Client: I have two sequences, a target and a nanobody (VHH) that serves as the starting binder. What is the target, and where does the nanobody sit?
Target: MKTAKYFSASWCGPCKMFKPVVQELINEGHSIEMIDVDENQELAQQYSIMSIPALVFEDDGKVVDSLLGATTKEDLVQRLS
Starting binder: QVQLQESGGGLVQSGGSLRLSCAASRNISILSRNGWYRQAPGNQRELVASISSDGITNYVDSVKGRFTISRDIAENTVYLQMNSLNPEDTAVYYCKGEEPLVDSVSFYWGKGTQVTVSS

Here is the predicted structure of the unmutated complex.
Amino acid sequence: MKTAKYFSASWCGPCKMFKPVVQELINEGHSIEMIDVDENQELAQQYSIMSIPALVFEDDGKVVDSLLGATTKEDLVQRLS
Amino acid sequence: QVQLQESGGGLVQSGGSLRLSCAASRNISILSRNGWYRQAPGNQRELVASISSDGITNYVDSVKGRFTISRDIAENTVYLQMNSLNPEDTAVYYCKGEEPLVDSVSFYWGKGTQVTVSS
């Protein structure tokens, strides 16, 4: 099962601009978990997240890819298909 | 990449003062915002104070009037002056820096320094 973790924070301008795209995909039924790096410091460290926004793509819970920064809805859909 | 190192923690009696320092490995002018956070045992890390590159400061209510955050570009250091300390201020204090990039923000944490306020 293709899933993603979206690492962000409220103080991150680019994260706030990208969030509507991520939320739209969630509303369309894609499995994306939104993770605030300040509230989930251990998880962010476990995934080596040092910059946000960041996406980690998983298949059956295993990391298969990652993306730093924002991207298009089309690109996200392709990565989750 | 920026490395941050805190110093100035220690044991102090209630009502006392401490000044924390956060030395940066690179020019702190590239950081758009610096912050001091603290974490007591069993609690989540909380923001204490922040300062933006244009000098705007914010403080959590529990430290307003007692703590002052500042940046010194020449010394490449961020400070937290802590006055009128009480035992509830006991925590590990962490320095944080935020560096804006094109479409992202990098963030950096120090290793922390212990502050213990005895009654």

Consultant: The target is a thioredoxin from a Flavobacteriaceae bacterium, a small redox protein with the family's well-known WCGPC active-site motif. The site surrounds that motif: W11, C12 and P14, the acidic loop V37 to N40 with Q41 beside it, the stretch I49 to P53, and L68 to A70. It is largely nonpolar, with a negative edge at D38 and E39.

The starting binder relies mostly on its CDR3. Its F107 covers W11, V37 and I49 to I52, its V105 rests on W11 and P14, its K96 forms a salt bridge with D38, and its S106 hydrogen-bonds to S51. Numbering runs sequentially along each chain.

Client: How are the variants judged?

Consultant: By computation alone: a structure prediction model supplies both the poses and the interface score that decides each outcome, and no assay is involved. Each variant is compared with the current lead and replaces it only if it is predicted to be better.

Client: Gain, loss or no change in predicted binding from D103I plus V105R?

Consultant: Loss, and a large one by prediction. In the lead, the binder's V105 lies against W11 and P14 and its backbone bonds to I52, while D103 only grazes P14, P53, G69 and A70. The variant has no reliable modelled pose, so its new contacts can't be read. R105 probably puts a long charged chain where a small nonpolar one fits, though D103I isn't tested separately.

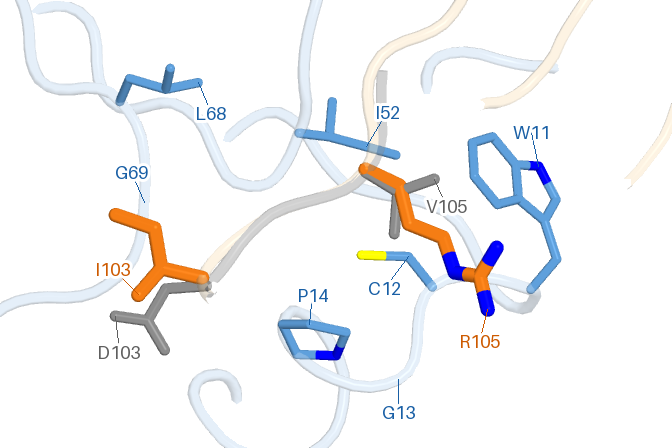
Close-up of V105R and D103I, with the old side chains gray, the new ones orange, and target residues such as W11, P14 and I52 blue. In every panel, a dashed line is a polar contact in that particular model; only those that persist from model to model count as bonds in the text.

Client: Does K96A with D103E leave the predicted affinity of the binder intact?

Consultant: No, predicted affinity drops sharply. K96 lies on the target's W11 and pairs with D38; alanine has neither the length nor the charge to do so. D103E keeps a negative charge beside G69 and A70. The model can't place this variant with confidence either. Losing the K96 charge is a plausible cause, but the pair doesn't separate the two mutations.

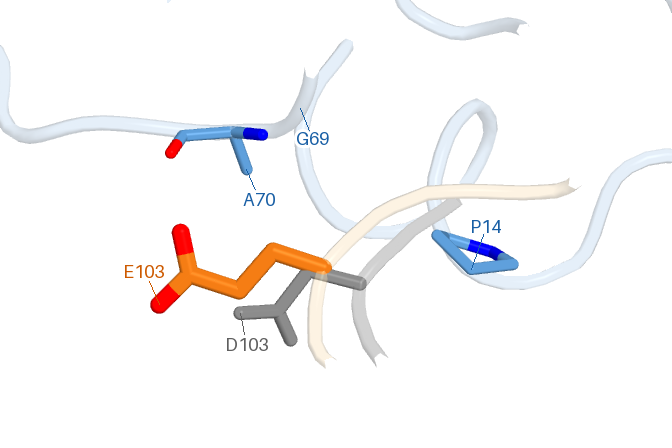
Close-up of D103E beside target residues P14, G69 and A70.

Client: Is the V105L and F107M variant predicted to be a weaker or stronger partner for the target?

Consultant: Weaker, it appears, by a wide margin in the predictions. Both residues sit in the nonpolar heart of the interface: V105 on W11 and P14, F107 across W11, V37 and I49 to I52. Both replacements are also nonpolar, so greasiness alone doesn't seem to be enough. Methionine lacks the flat aromatic ring, which may matter, but the predicted pose is too uncertain to show what changes.

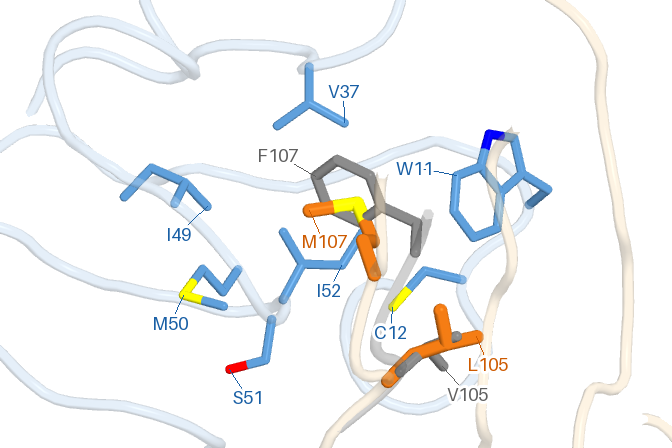
Close-up of F107M and V105L near target residues W11, V37, M50 and I52.

Client: I wonder if you could help me understand the effect of K96V plus F107S on how well the binder is predicted to recognise the target.

Consultant: Predicted recognition suffers badly. K96V removes the positive charge that faces the target's D38, and F107S swaps a large ring for a small polar group in the pocket lined by W11, V37 and M50. Either could plausibly hurt, and with no trustworthy pose the damage can't be divided between them.

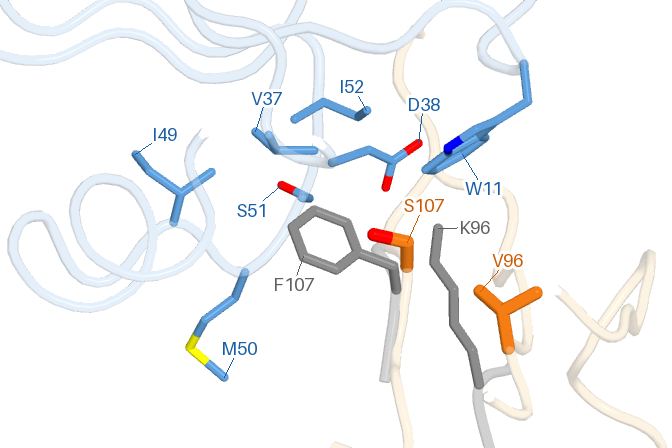
Close-up of F107S and K96V near target residues W11, V37, D38 and M50.

Client: Categorise R33W with D103K by prediction: affinity-enhancing, affinity-reducing, or affinity-neutral.

Consultant: Affinity-enhancing, as predicted, so both mutations enter the current lead. K103 now lies along the target's G69 and A70, and its backbone bonds to A70, where D103 had only grazed the area. W33, in CDR1, makes no steady contact. There are costs: K96 loses its salt bridge with D38 and its packing on W11, and R45 loses its bond to Q41. The new contacts at 103 may outweigh them, but W33's share is unknown.

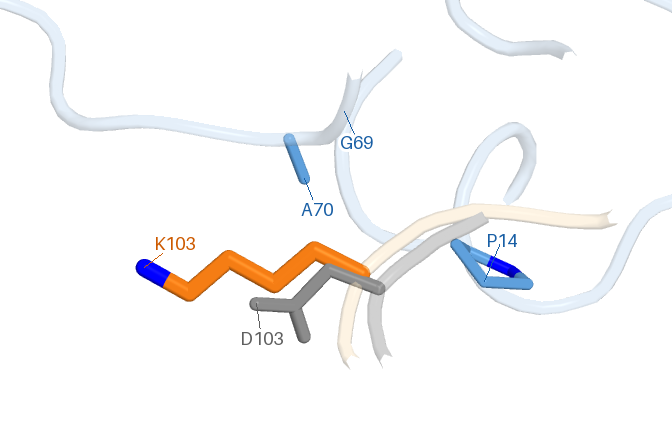
Close-up of D103K beside target residues P14, G69 and A70.

Client: Tell me whether E98V plus S104G affects how the binder is predicted to bind the target.

Consultant: It seems to: predicted binding weakens greatly. In the lead, E98 leans on the target's W11, and S104 lightly touches P14, S51, I52, P53 and G69. Glycine has no side chain and makes a loop more flexible, which may unsettle CDR3. The model finds no dependable pose, and E98V is not isolated.

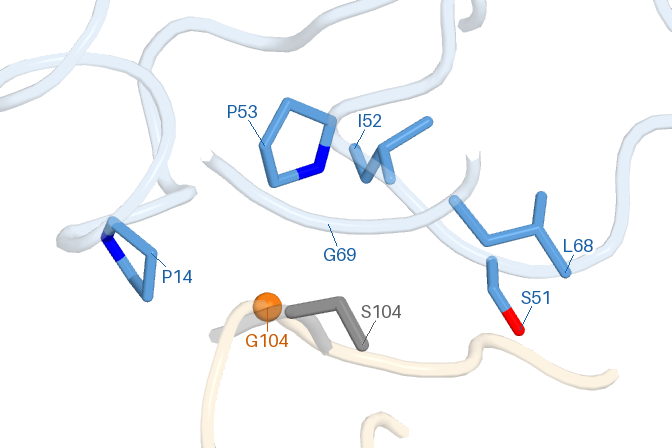
Close-up of S104G near target residues P14, I52, P53 and G69.

Client: Gain, loss or no change in predicted binding from L101F plus F107Y?

Consultant: Gain, by prediction, and both mutations join the current lead. Y107 keeps its ring on the target's W11, V37, M50 and I52, keeps its backbone bond to M50, and adds a side-chain hydrogen bond to the backbone of I49. That polar bond is the likeliest source of the gain. F101 merely touches P14, as L101 had merely touched S51, but its effect isn't tested alone.

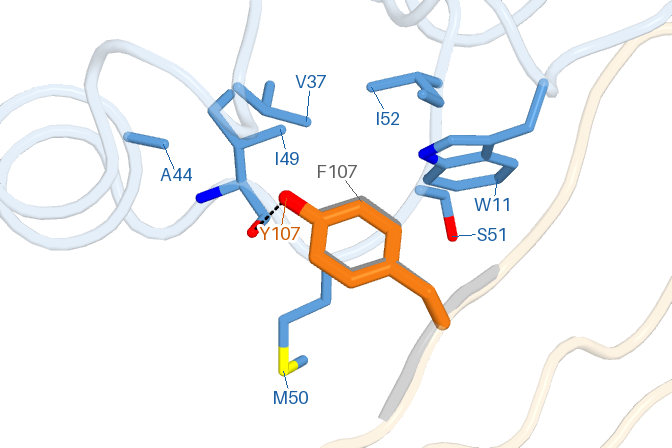
Close-up of F107Y near target residues W11, V37, I49 and M50.

Client: Does E98F with Y107L leave the predicted affinity of the binder intact?

Consultant: No, predicted affinity drops steeply. F98 still rests on the target's W11. L107 keeps W11, M50 and I52 but loses V37 and the side-chain bond to I49. Elsewhere, K103 leaves G69 and S106 loses its bond to S51, while V105's backbone gains one to S51. Leucine has neither ring nor hydroxyl, a likely weakness, though E98F may contribute.

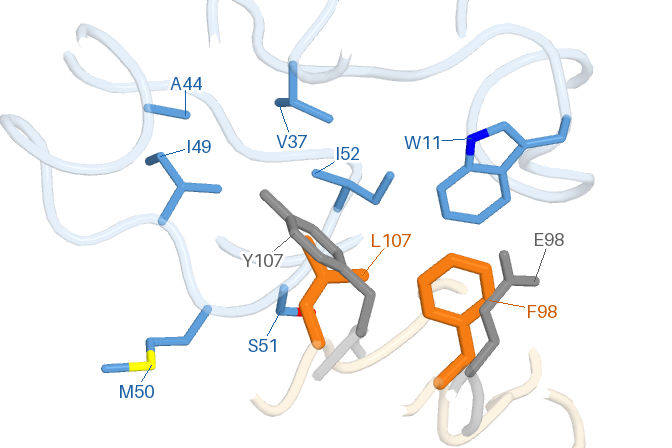
Close-up of Y107L and E98F near target residues W11, V37, I49 and M50.

Client: Is the S104D and S106L variant predicted to be a weaker or stronger partner for the target?

Consultant: Weaker, it appears, and the predicted drop is large. D104 actually gains a hydrogen bond to the target's S51 and contact with G69. L106 gives up the S51 bond that S106 made and lies on M50 and S51 instead. K103 also loses A70. Trading a polar partner for a greasy one at 106 may hurt, but the contacts alone don't explain so large a fall.

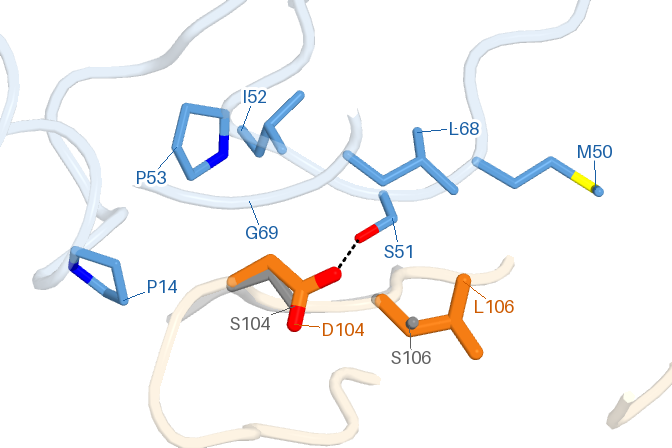
Close-up of S104D and S106L near target residues M50, S51, I52 and G69.

Client: I wonder if you could help me understand the effect of V105S plus S106T on how well the binder is predicted to recognise the target.

Consultant: Predicted recognition suffers heavily. S105 keeps the backbone bond to the target's I52 but no longer covers W11 and P14. T106 keeps its bond to S51. New contacts even appear, from W33 to W11 and from Y37 to D38, yet they don't rescue the score. The lost nonpolar cover at 105 is the clearest suspect, though S106T isn't ruled out.

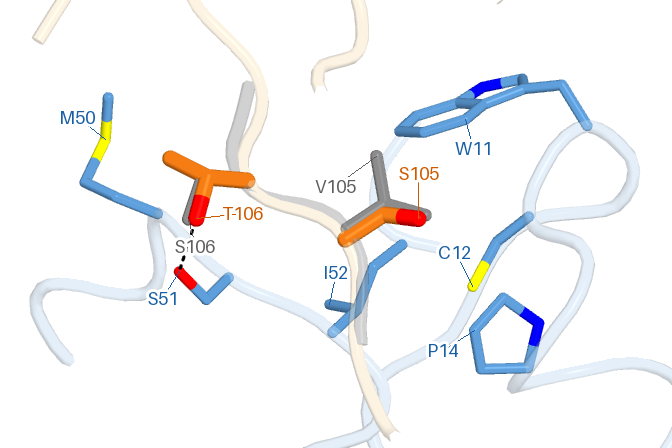
Close-up of V105S and S106T near target residues W11, P14, S51 and I52.

Client: Categorise K96H with E98D by prediction: affinity-enhancing, affinity-reducing, or affinity-neutral.

Consultant: Affinity-reducing, strongly so in the predictions. In the current lead, K96 only brushes the target's W11, while E98 rests on it. Histidine is shorter than lysine and mostly uncharged at neutral pH, and aspartate is shorter than glutamate, so both may reach less well. The variant's pose is too doubtful to confirm that.

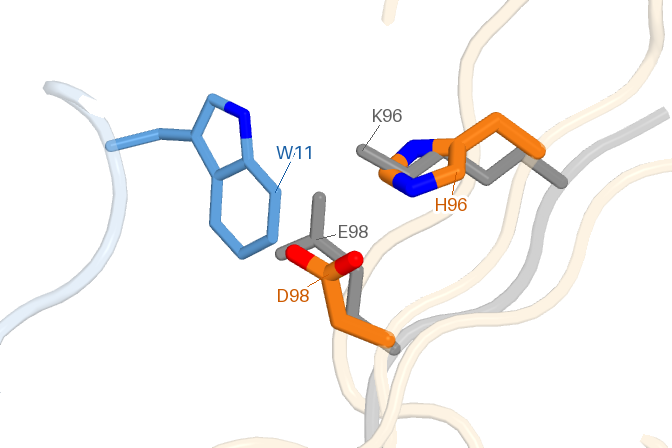
Close-up of E98D and K96H beside target residue W11.

Client: Tell me whether S104V plus Y107V affects how the binder is predicted to bind the target.

Consultant: It seems to: predicted binding weakens a great deal. V107 has no ring to spread over the target's W11, V37 and M50, and no hydroxyl to bond with the backbone of I49. That probably matters, but S104V changes at the same time, and the model offers no firm placement to compare.

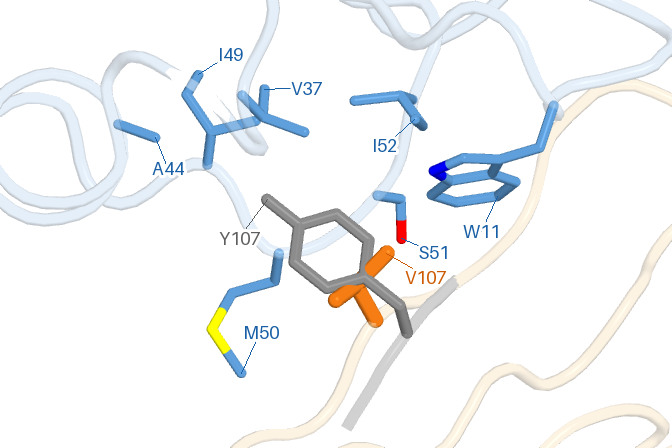
Close-up of Y107V near target residues W11, V37, I49 and M50.

Client: Gain, loss or no change in predicted binding from V105L plus Y107W?

Consultant: Loss, again large by prediction. W107 is aromatic, but it is bulkier than tyrosine and lacks the hydroxyl, so it may not fit among the target's W11, V37 and M50. L105 is also larger than the valine on W11 and P14. Size is a reasonable suspicion at both positions, but without a confident pose it remains one.

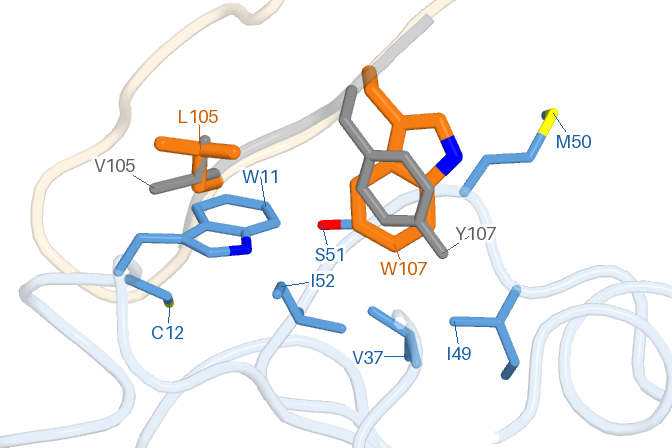
Close-up of Y107W and V105L near target residues W11, V37, M50 and I52.

Client: Does E98D with Y107R leave the predicted affinity of the binder intact?

Consultant: No, predicted affinity drops far below the lead's. Y107R puts a positive charge in a mostly nonpolar pocket beside the target's W11, M50 and I52 and removes the aromatic ring, which is probably unfavourable. E98D shortens the side chain that rests on W11. The pose can't be trusted, so their shares stay open.

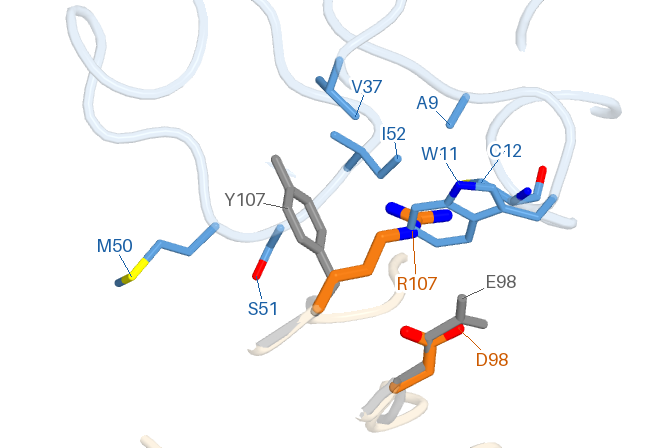
Close-up of Y107R and E98D, laid onto the earlier design's pose, near target residues W11, V37, M50 and I52.

Client: Is the E98D and S106F variant predicted to be a weaker or stronger partner for the target?

Consultant: Weaker, it appears, with a large predicted drop. Here the pose can be read. D98 only skims the target's W11, where E98 rested firmly. F106 lies on S51 but loses the hydrogen bond S106 made there, and K103 lets go of G69. Y107 gains contact with S51. The shorter acid and the missing polar bond both plausibly cost something.

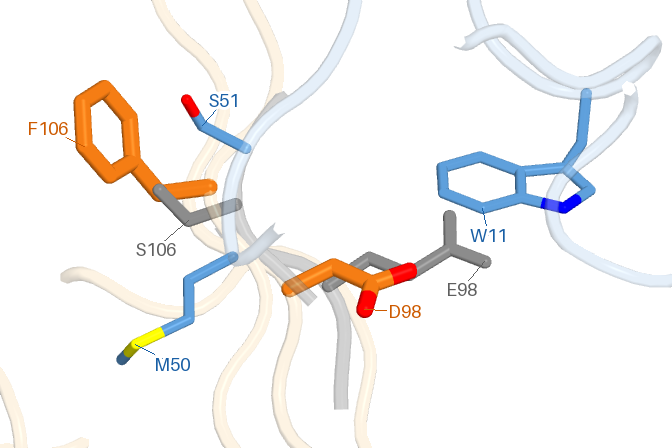
Close-up of S106F and E98D near target residues W11, M50 and S51.

Client: I wonder if you could help me understand the effect of K103I plus Y107F on how well the binder is predicted to recognise the target.

Consultant: Predicted recognition suffers, though less severely than in the large drops. I103 keeps every contact K103 had with the target's G69 and A70, including the backbone bond. F107 still covers W11, M50 and I52 and adds I49 and S51, but loses V37 and the side-chain bond to I49's backbone. The missing hydroxyl is the likelier reason, though K103I isn't cleared.

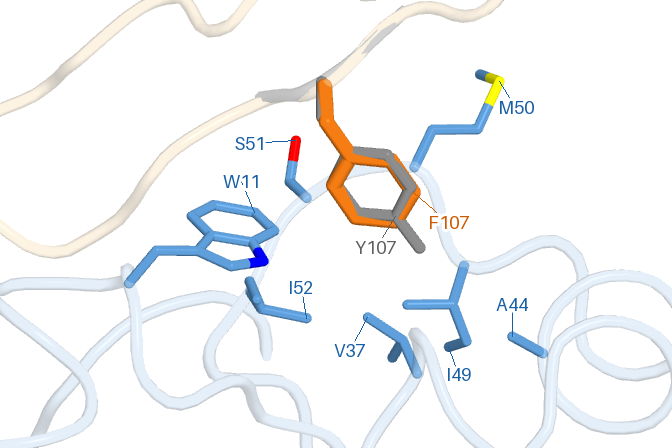
Close-up of Y107F near target residues W11, V37, I49 and M50.

Client: Categorise K96Y with V105M by prediction: affinity-enhancing, affinity-reducing, or affinity-neutral.

Consultant: Affinity-reducing, by a wide predicted margin. K96Y removes a positive charge near the target's acidic D38, and V105M puts a longer, floppier chain where valine sits on W11 and P14. Both changes look unhelpful, but the modelled complex is too uncertain to say which matters more.

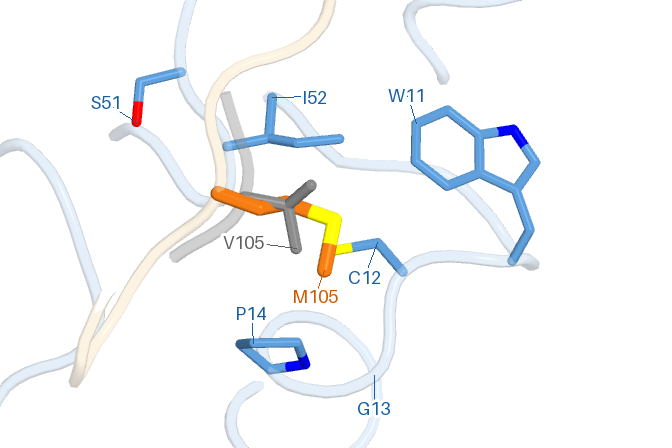
Close-up of V105M near target residues W11, P14, S51 and I52.

Client: Tell me whether K96W plus Y107K affects how the binder is predicted to bind the target.

Consultant: It seems to: predicted binding weakens drastically. Y107K replaces a ring with a charged chain among the target's W11, V37 and M50, while K96W takes a charge away from the neighbourhood of D38. Charge is lost where it may help and added where it probably doesn't. With no reliable pose, that stays an inference.

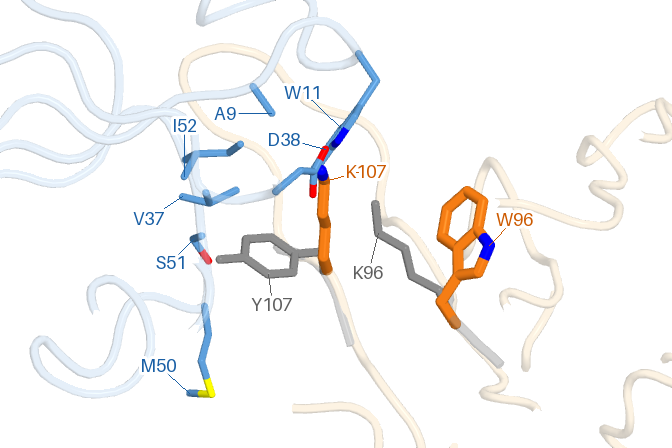
Close-up of Y107K and K96W, laid onto the earlier design's pose, near target residues W11, V37, D38 and M50.

Client: Gain, loss or no change in predicted binding from E98V plus S104W?

Consultant: Gain, by prediction, and both mutations are carried forward. W104 lies across the target's L68 and G69, which S104 had only grazed, and V98 still rests on W11. W33 now reaches W11, and Y37 contacts and hydrogen-bonds to D38, while K103 loses its packing on A70. The broad aromatic surface at 104 is a likely contributor, but E98V isn't separated from it.

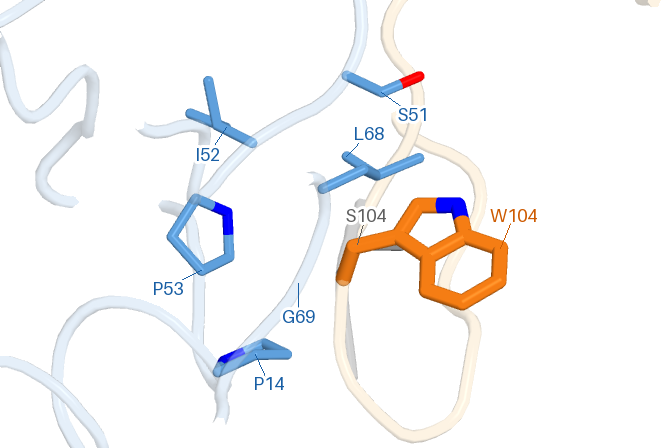
Close-up of S104W near target residues P14, P53, L68 and G69.

Client: Which design is best overall, then?

Consultant: This last one, predicted to be far better than the start. It carries R33W, E98V, L101F, D103K, S104W and F107Y. In its confident modelled pose, K96 again lies on the target's W11 and pairs with D38.
Final binder: QVQLQESGGGLVQSGGSLRLSCAASRNISILSWNGWYRQAPGNQRELVASISSDGITNYVDSVKGRFTISRDIAENTVYLQMNSLNPEDTAVYYCKGVEPFVKWVSYYWGKGTQVTVSS

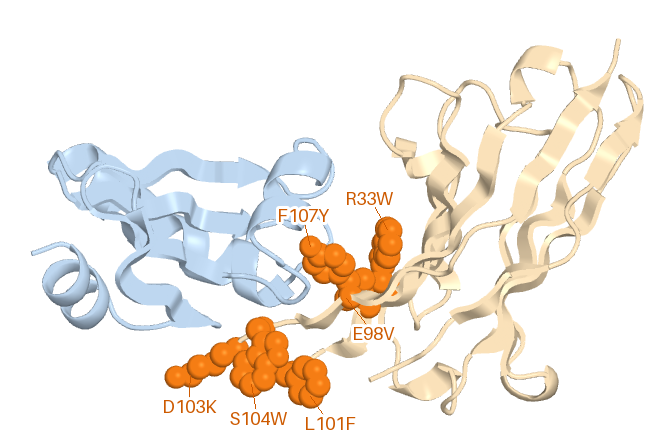
The whole final complex, with the target pale blue, the binder pale orange, and the side chains that differ from the start shown as orange spheres.

Client: So what does this target want from a binder?

Consultant: The predictions favor a CDR3 that covers W11 and runs along the neighbouring loops. Nearly all the mutations came in pairs, so these are leanings, not proofs.

Position 107 carries the centre. It favors tyrosine: a ring over W11, V37, M50 and I52, plus a hydroxyl that reaches the backbone of I49. Phenylalanine serves in the start but scores lower in both comparisons, each made alongside another change. Tryptophan, the aliphatic residues, serine and the charged residues all appear in variants that fall far behind.

Position 105 favors valine, small and nonpolar, against W11 and P14. Variants with leucine, methionine, serine or arginine there all do much worse. Position 106 favors serine, bonded to S51; threonine keeps that bond, yet its variant still fails, perhaps because of V105S.

Position 96 favors lysine, near D38 and W11. All five replacements, none of them reliably positive, come with large predicted losses.

Position 104 favors a broad aromatic, tryptophan, over L68 and G69; glycine, aspartate and valine appear only in losing variants. Position 103 favors lysine beside G69 and A70, although isoleucine makes the same contacts. At 98, valine works alongside W104 but not alongside G104, so its partner seems to matter; aspartate, which may be too short, loses each time. W33 may help by reaching W11, while F101 has no clear role.

What to avoid, then, is charge in the pocket at 107, bulk or polarity at 105, and the loss of lysine at 96. Whether any of these designs really binds remains unknown until it is measured.